# A nanobody against uracil phosphoribosyltransferase

The nanobody covered a surface of β-strands and adjoining loops on uracil phosphoribosyltransferase from *Aeropyrum pernix*, where arginines lay among tyrosines, prolines and exposed backbone. None of these binders was made or tested; all structures and binding effects were computed.

Target sequence: MVAAVRVIGGETPLARYVLKVLRDRTTGFPEFRRYVRIAGSILAVYIAGELGWVEEEVETPLGAKAKELAPAGPVYLVGILGASLPMVEGFASMMPEARIALVAARRVEEPGRLKIEVYYSRLPRMFDGPAVVLDPMLATGKTVAEAVRLARDRGASKVVIGSIIASRQGVEYISSLYGDTPIYTLALDPELDENYFIVPGLGDAGDRALGVEP

Starting binder: EVQLVESGGGLVQPGGSLRLSCAASGFTFSSYYMSWVRQAPGKGLEWIGRITSGGSTDYNPSLKSLVTISRDNSKNTLYLQMNSLRAEDTATYYCAMTFWYEEHYEGKTTEWEEYDYWGQGTTVTVSS

Backbone model:
């Protein structure tokens, strides 16, 4: 079974406009950060369909009643610390009552493999609602997979992944582990380079979003 | 707008029983964890217990034999049953919407509850 991947760049020209700004090497860090936030808001619009909703009746100022929707319960945004910070904020601006959880991970040297260590997390003890894992760059998928595992181990029956750019390799990796976990991304790029950067990608999302370049 | 309204407080004699209610509105009550907390005059907040969305309970060990938390999701109502009341149980009792968190850093773990919304409280006085 292959995970469902939604490529938002094929569904709205706004996503491609955001990608143009983010991919452009000349975009400075204030503008880059701003558009990472906008990407998060776009993801919220598309990912909302995966979340649980209930009908709610409201009374308008005219005294008339209308049935609309409200979240069925808690919604959790799981941010992969670093460049995801503006992205999480953009998503949360569309769903202001969403809870923010955090995961920080680092590479650990091991012979012949890439190993990820989660050295910090702030998570609900139990996920009593859907979890949206947000990482601007789904490259190898290993850090995202750890965040998915953490949410599932804590009871999340629904996990959705949101990224700005995903690689083919990262999507395949997630599918091999969590084939029932939908992936929403603005773009799907064909490859990783020898340093695991997505190509054509947008460079280092963390460096560009946070204003700290090596 | 989330609202939580406690009721059922009042004067009760030592050894007596009292059931407090908390009416919830403005959110899907059945999907959230809820807690009872109290504050005796001149004292800090004291946690009474928590009930999960599925109805599982956990209590302050010093109060466990005296209290029972329940919920009726069809009525959007949280309850606190208190028995064998003593003068030291005199307090304002609050219900709260609860989020239960865990933080991990370099192998060290802590847990806590966050209460996003509180009721205004209901006062229980235990006096002869």
């Amino acid at each position: 079974m292959v995970a469902a991947v939604r490529v938002i760049g094929g569904e709205t020209p706004l996503a491609r406009y955001v990608l143009k700004v983010l991919r452009d090497r000349t975009t400075g860090f204030p503008e880059f950060r701003r558009y990472v936030r906008i990407a998060g808001s776009i993801l919220a619009v598309y990912i909302a369909g995966e979340l649980g909703w209930v009908e709610e009746e409201v009374e308008t100022p005219l005294g008339a009643k209308a049935k609309e929707l409200a979240p069925a319960g808690p919604v959790y945004l799981v941010g992969i610390l670093g460049a995801s910070l503006p992205m999480v904020e953009g998503f949360a601006s569309m769903m202001p009552e969403a809870r923010i959880a955090l995961v920080a991970a680092r590479r650990v040297e091991e012979p012949g493999r890439l190993k990820i260590e989660v050295y910090y997390s702030r998570l609900p003890r139990m996920f009593d609602g859907p979890a949206v894992v947000l990482d601007p760059m789904l490259a190898t998928g290993k850090t995202v997979a750890e965040a998915v595992r953490l949410a599932r181990d804590r009871g999340a029956s629904k996990v959705v992944i949101g990224s700005i750019i995903a690689s083919r390799q990262g999507v395949e990796y997630i599918s091999s582990l969590y084939g029932d976990t939908p992936i929403y991304t603005l773009a799907l790029d064909p490859e990783l380079d020898e340093n695991y950067f997505i190509v054509p990608g947008l460079g280092d999302a963390g460096d560009r979003a946070l204003g700290v370049e090596p | 707008e989330v609202q939580l309204v406690e009721s059922g407080g009042g004067l009760v004699q030592p050894g007596g029983s009292l059931r407090l209610s908390c009416a919830a509105s403005g959110f899907t009550f059945s999907s959230y964890y809820m807690s009872w907390v109290r504050q005796a005059p001149g004292k800090g907040l004291e946690w009474i217990g928590r009930i999960t969305s599925g109805g599982s309970t956990d209590y302050n060990p010093s109060l466990k034999s005296l209290v029972t938390i329940s919920r009726d999701n069809s009525k959007n109502t949280l309850y606190l049953q208190m028995n064998s009341l003593r003068a030291e149980d005199t307090a304002t009792y609050y219900c709260a919407m609860t989020f239960w968190y865990e933080e991990h850093y370099e192998g060290k773990t802590t847990e806590w509850e966050e209460y996003d919304y509180w009721g205004q409280g209901t006062t229980v006085t235990v006096s002869s």

Residues are numbered sequentially along each chain, not by an antibody scheme. Each variant was made from, and compared with, the parent sequence, meaning the best design up to that point.

## The base and return arm of CDR3

The first variant combined M97R and F99Y. Binder M97 had no consistent partner, while F99 rested against target P74 and R99. The predicted result was improved binding, and both edits were kept. Binder R97 formed a salt bridge with target E97, and Y99 added target Y76 to the old ring's contacts. Either charge pairing or broader packing could have helped.

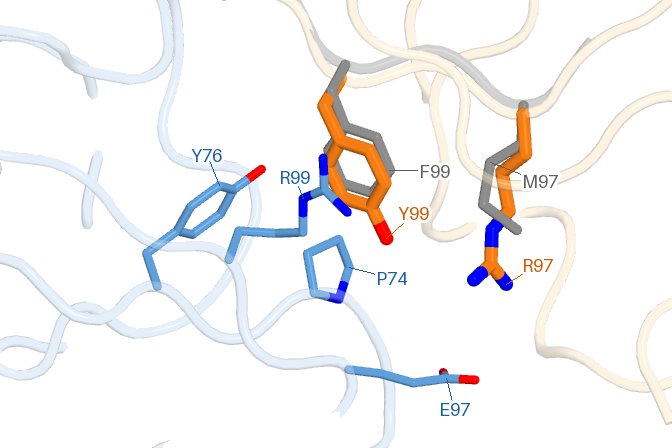
M97R and F99Y near target P74, Y76, E97 and R99, with old side chains gray, new ones orange and target residues blue. The close-ups each come from a single predicted structure, whose polar contacts are dashed; only those that persist from model to model count as bonds in the text.

H104Y and E114W came next. Binder H104 had shared a backbone hydrogen bond with target S121, and E114 had paired with target R99 and R122. The predicted effect on binding was unfavorable, so neither was kept. Y104 added packing against target Y119 and Y120, while W114 lay against target R122. The extra packing may not have repaid the lost salt bridges.

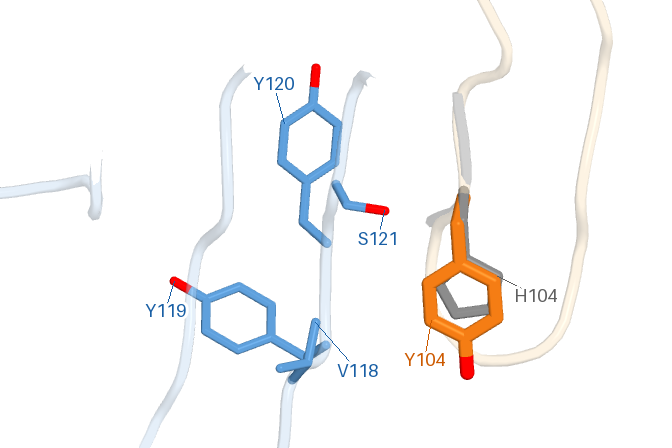
H104Y beside target V118, Y119, Y120 and S121.

E111Y and W112Q replaced a glutamate paired with target R125 and a tryptophan lying against target R122. Predicted affinity fell far below that of the parent sequence, and the pair was dropped. The binder could not be placed reliably, leaving no new contacts to examine. Losing either arginine contact, or both, might have been responsible.

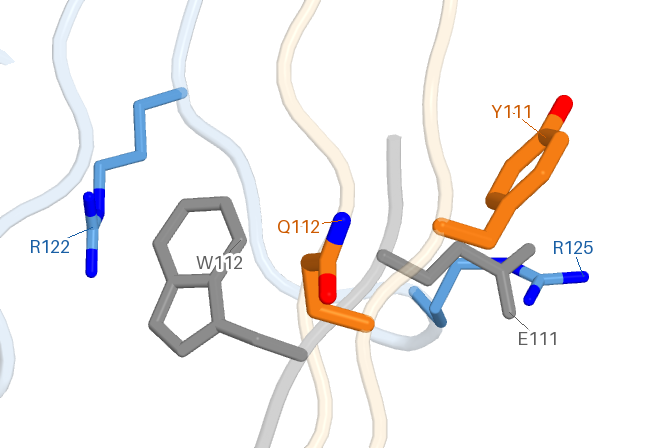
E111Y and W112Q beside target R122 and R125.

## CDR1 and the paired strand

Y33R and H104T changed a tyrosine touching target D128 and the histidine bonded to the backbone of target S121. This variant was a slight predicted improvement and became the parent sequence. R33 formed a salt bridge with target D128, and T104 preserved the backbone bond. Arginine complements aspartate and threonine suits β-strands, so either edit could have contributed.

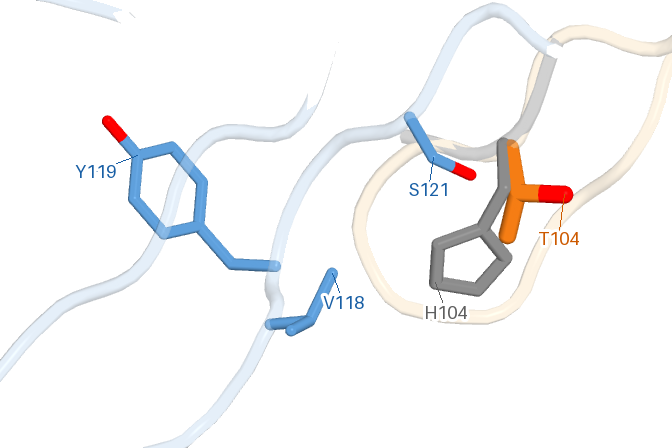
H104T beside target V118, Y119 and S121.

Y32F removed the hydroxyl from a ring resting on target G73 and P74, while T104H restored histidine opposite target S121. Together they greatly weakened predicted binding and were discarded. No dependable binding geometry emerged. Earlier parent sequences had accommodated H104, which cast suspicion on Y32F without isolating it.

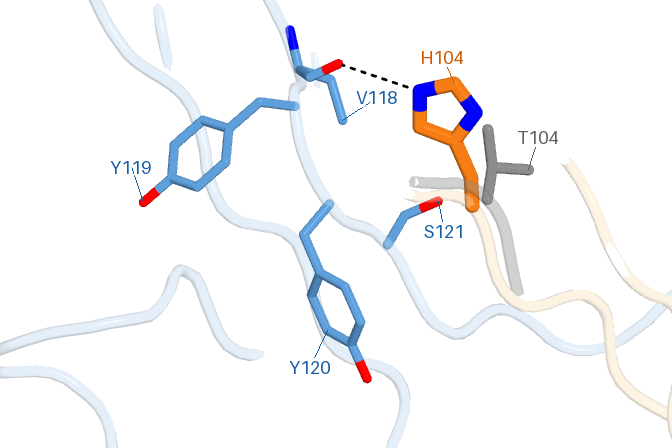
T104H, from the variant also carrying Y32F, beside target V118 through S121.

E102N altered a glutamate that had formed salt bridges with target R125 and R154 and a backbone bond with target L123. The prediction was much poorer binding, so E102 stayed. The modelled complex was too uncertain to interpret, but a shorter, neutral asparagine would presumably have given up both salt bridges.

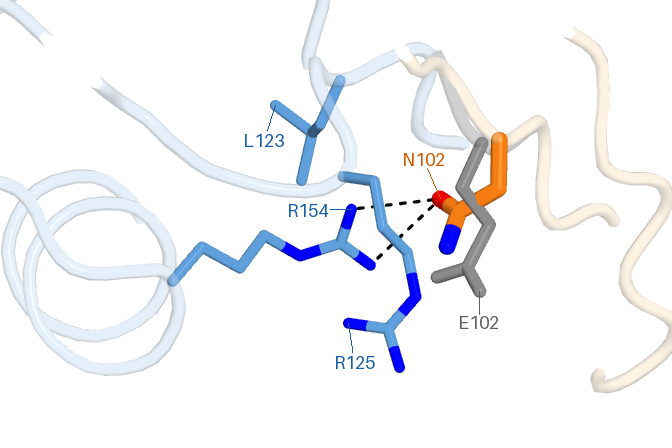
E102N near target L123, R125 and R154.

Y32S was then paired with T104H, replacing the ring against target G73 and P74 and the threonine bonded to target S121. The computed effect was strongly unfavorable, and both edits were set aside. The binder again lacked a reliable placement. Serine may have been too small to cover the target loop, although the histidine's share remained unknown.

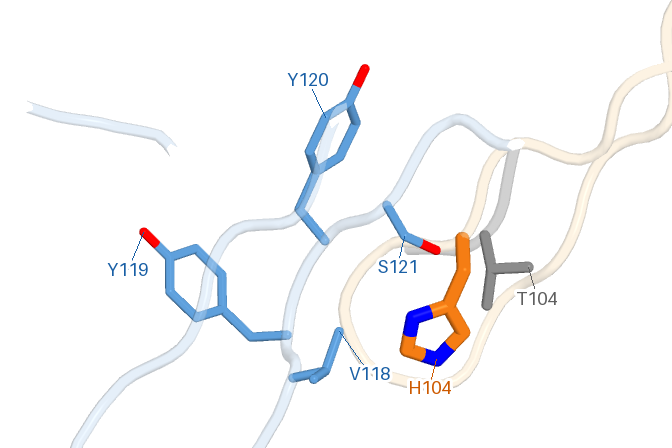
T104H, from the variant also carrying Y32S, beside target V118 through S121.

## CDR3 between target R99 and R125

W100D replaced a tryptophan that had lain against target R125 and bonded to it backbone to backbone. Predicted affinity stayed about level, and the parent sequence was retained. D100 kept the bond but lost the packing, suggesting that the large ring was dispensable.

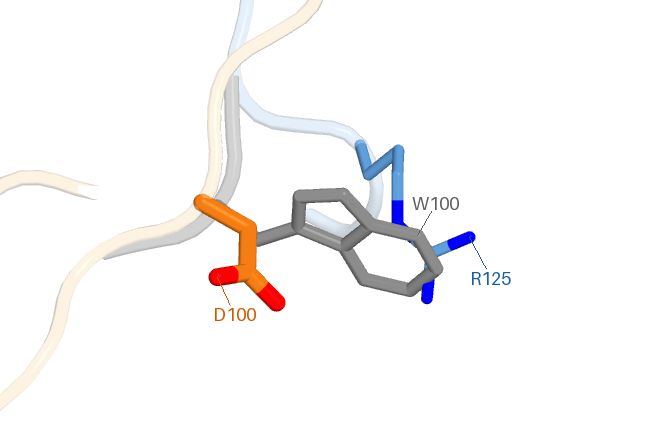
W100D beside target R125.

Y101W enlarged a residue that had hydrogen-bonded to the backbone of target I100 and touched target R122, L123 and P124. It was a predicted improvement on the parent sequence and was carried forward. W101 lost the hydrogen bond but extended its packing to target R99, I100 and A101, and binder E111 and D116 regained salt bridges. The larger ring probably filled this patch more completely.

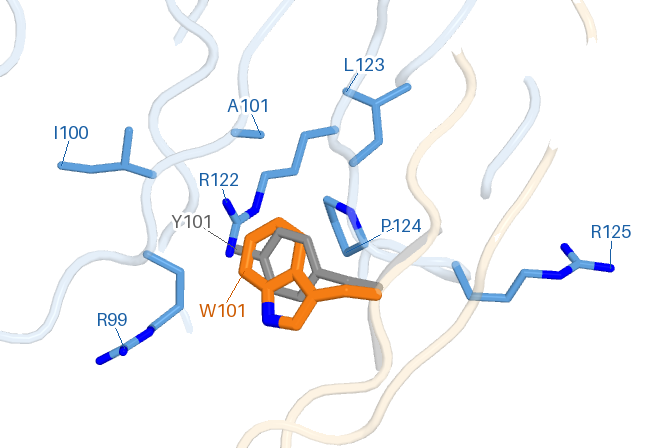
Y101W among target R99, I100, A101 and R122 through R125.

W100M put a flexible side chain in place of the ring against target R125. It left predicted binding essentially as it was and was not adopted. M100 maintained both the packing and the backbone bond, apparently doing the tryptophan's job adequately.

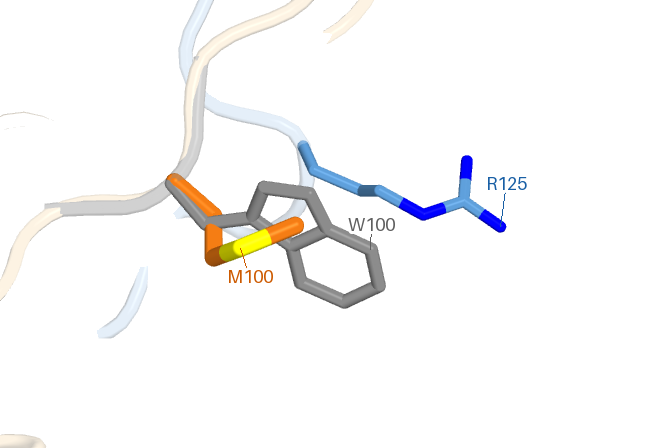
W100M beside target R125.

## The target's loops and strand edge

Y32T, made alone, replaced the tyrosine that covered target G73 and P74 and, in this parent sequence, hydrogen-bonded to the G73 backbone. The outcome was far poorer predicted binding, so Y32 stayed. T32 made no lasting contact, and binder R33 and R97 lost their salt bridges. Taken with the phenylalanine and serine variants, this suggested that tyrosine braced the region, perhaps through both ring and hydroxyl.

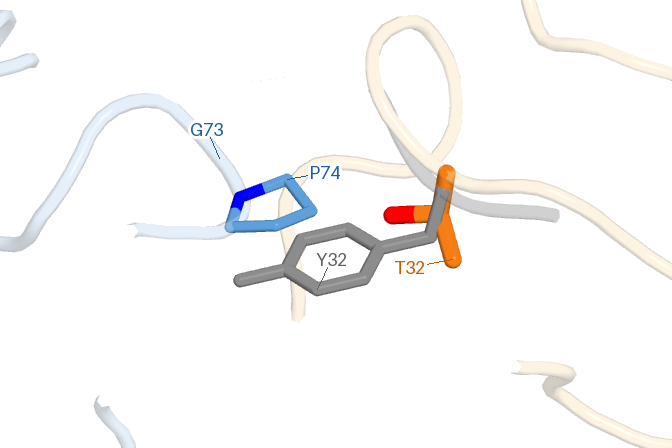
Y32T beside target G73 and P74.

E103M removed a glutamate that had touched and hydrogen-bonded to target Y120. Its predicted effect was strongly unfavorable, and it was rejected. The binder sat differently, with M103 against target I116 and E146. The glutamate's polar contact may have helped hold the original orientation.

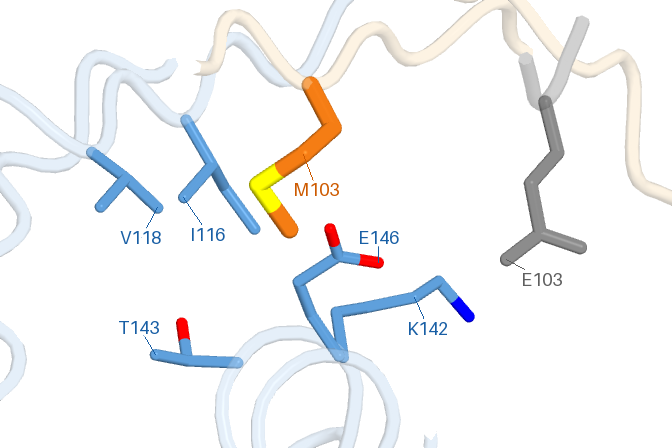
E103M near target I116, V118, K142, T143 and E146, with the old binder superimposed on the new pose.

## Around target R125 and D128

W100E exchanged the tryptophan against target R125 for glutamate. Predicted affinity rose slightly, and the edit was kept. E100 retained the backbone bond and packing, although binder E102 lost its contacts with that arginine. Glutamate may have combined the reach that aspartate lacked with the charge that methionine lacked, but it formed no salt bridge, so the contacts did not fully explain the gain.

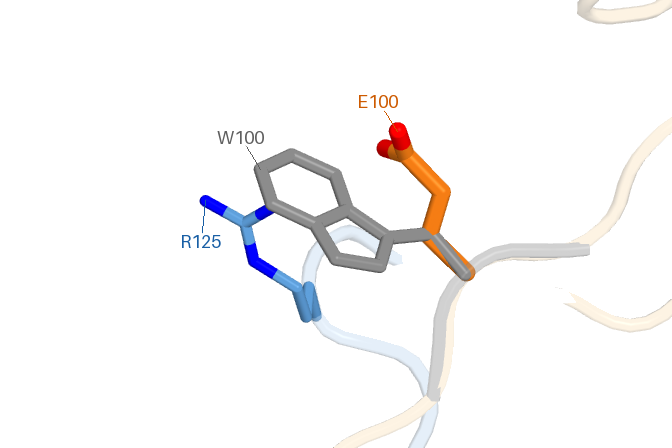
W100E beside target R125.

W101F shrank the ring that by now touched target Y76, R99 through A101, and R122 through P124. The variant was a slight predicted regression, so W101 remained. F101 reached only target R122 through P124, consistent with broader coverage favoring tryptophan over both phenylalanine and tyrosine.

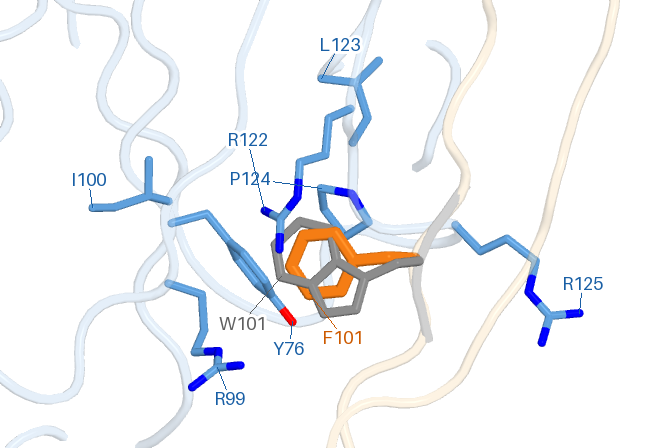
W101F among target Y76, R99, I100 and R122 through R125.

R33D reversed the charge of the residue paired with target D128. It weakened predicted binding and was not kept. D33 placed one carboxylate near another, probably turning attraction into repulsion, and binder E111 lost its hold on target R125.

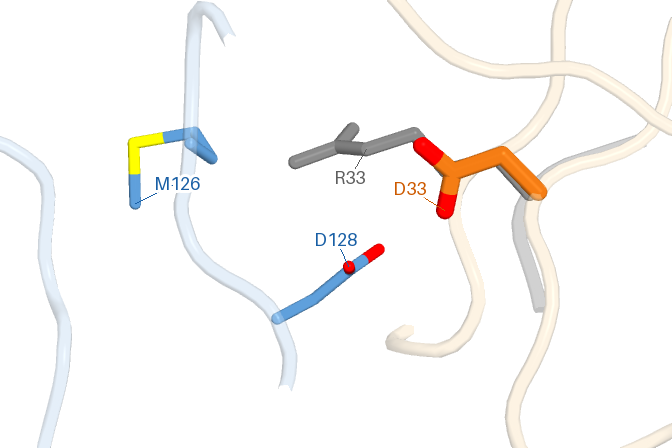
R33D beside target M126 and D128.

## The whole interface

The best design carried Y33R, M97R, F99Y, W100E, Y101W and H104T. Its interface was modelled with confidence, and its predicted binding was far better than that of the starting binder.

Final binder: EVQLVESGGGLVQPGGSLRLSCAASGFTFSSYRMSWVRQAPGKGLEWIGRITSGGSTDYNPSLKSLVTISRDNSKNTLYLQMNSLRAEDTATYYCARTYEWEETYEGKTTEWEEYDYWGQGTTVTVSS

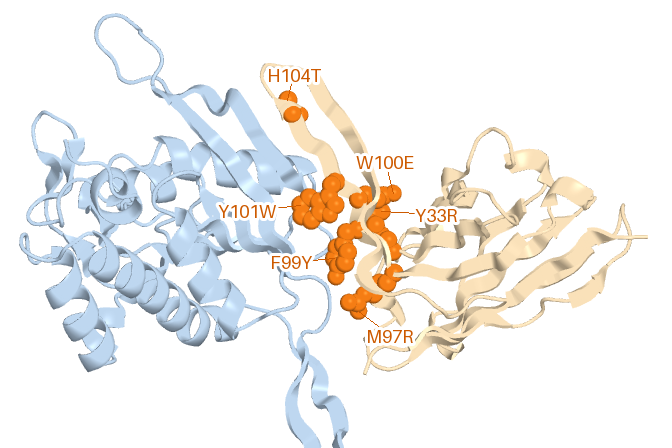
The final complex, with the target pale blue, the binder pale orange and side chains differing from the start as orange spheres.

The predictions favored an acidic CDR3 whose backbone paired with target Y119, S121, L123 and R125. Binder E102, facing target R154, and E103, facing target Y120, were each costly to replace, while binder E106, E111, E114 and D116 met the surrounding arginines. Binder position 100 was tolerant, with a slight preference for glutamate.

Packing was best served by tyrosine at binder position 32, against target G73 and P74, and tryptophan at 101, between target R99 and P124. Binder R33 and R97 matched target D128 and E97, although, like binder Y99 and T104, they entered only through paired edits.

The predictions argued against shrinking binder Y32 or W101, placing an acid opposite target D128, or trading CDR3 glutamates for neutral side chains.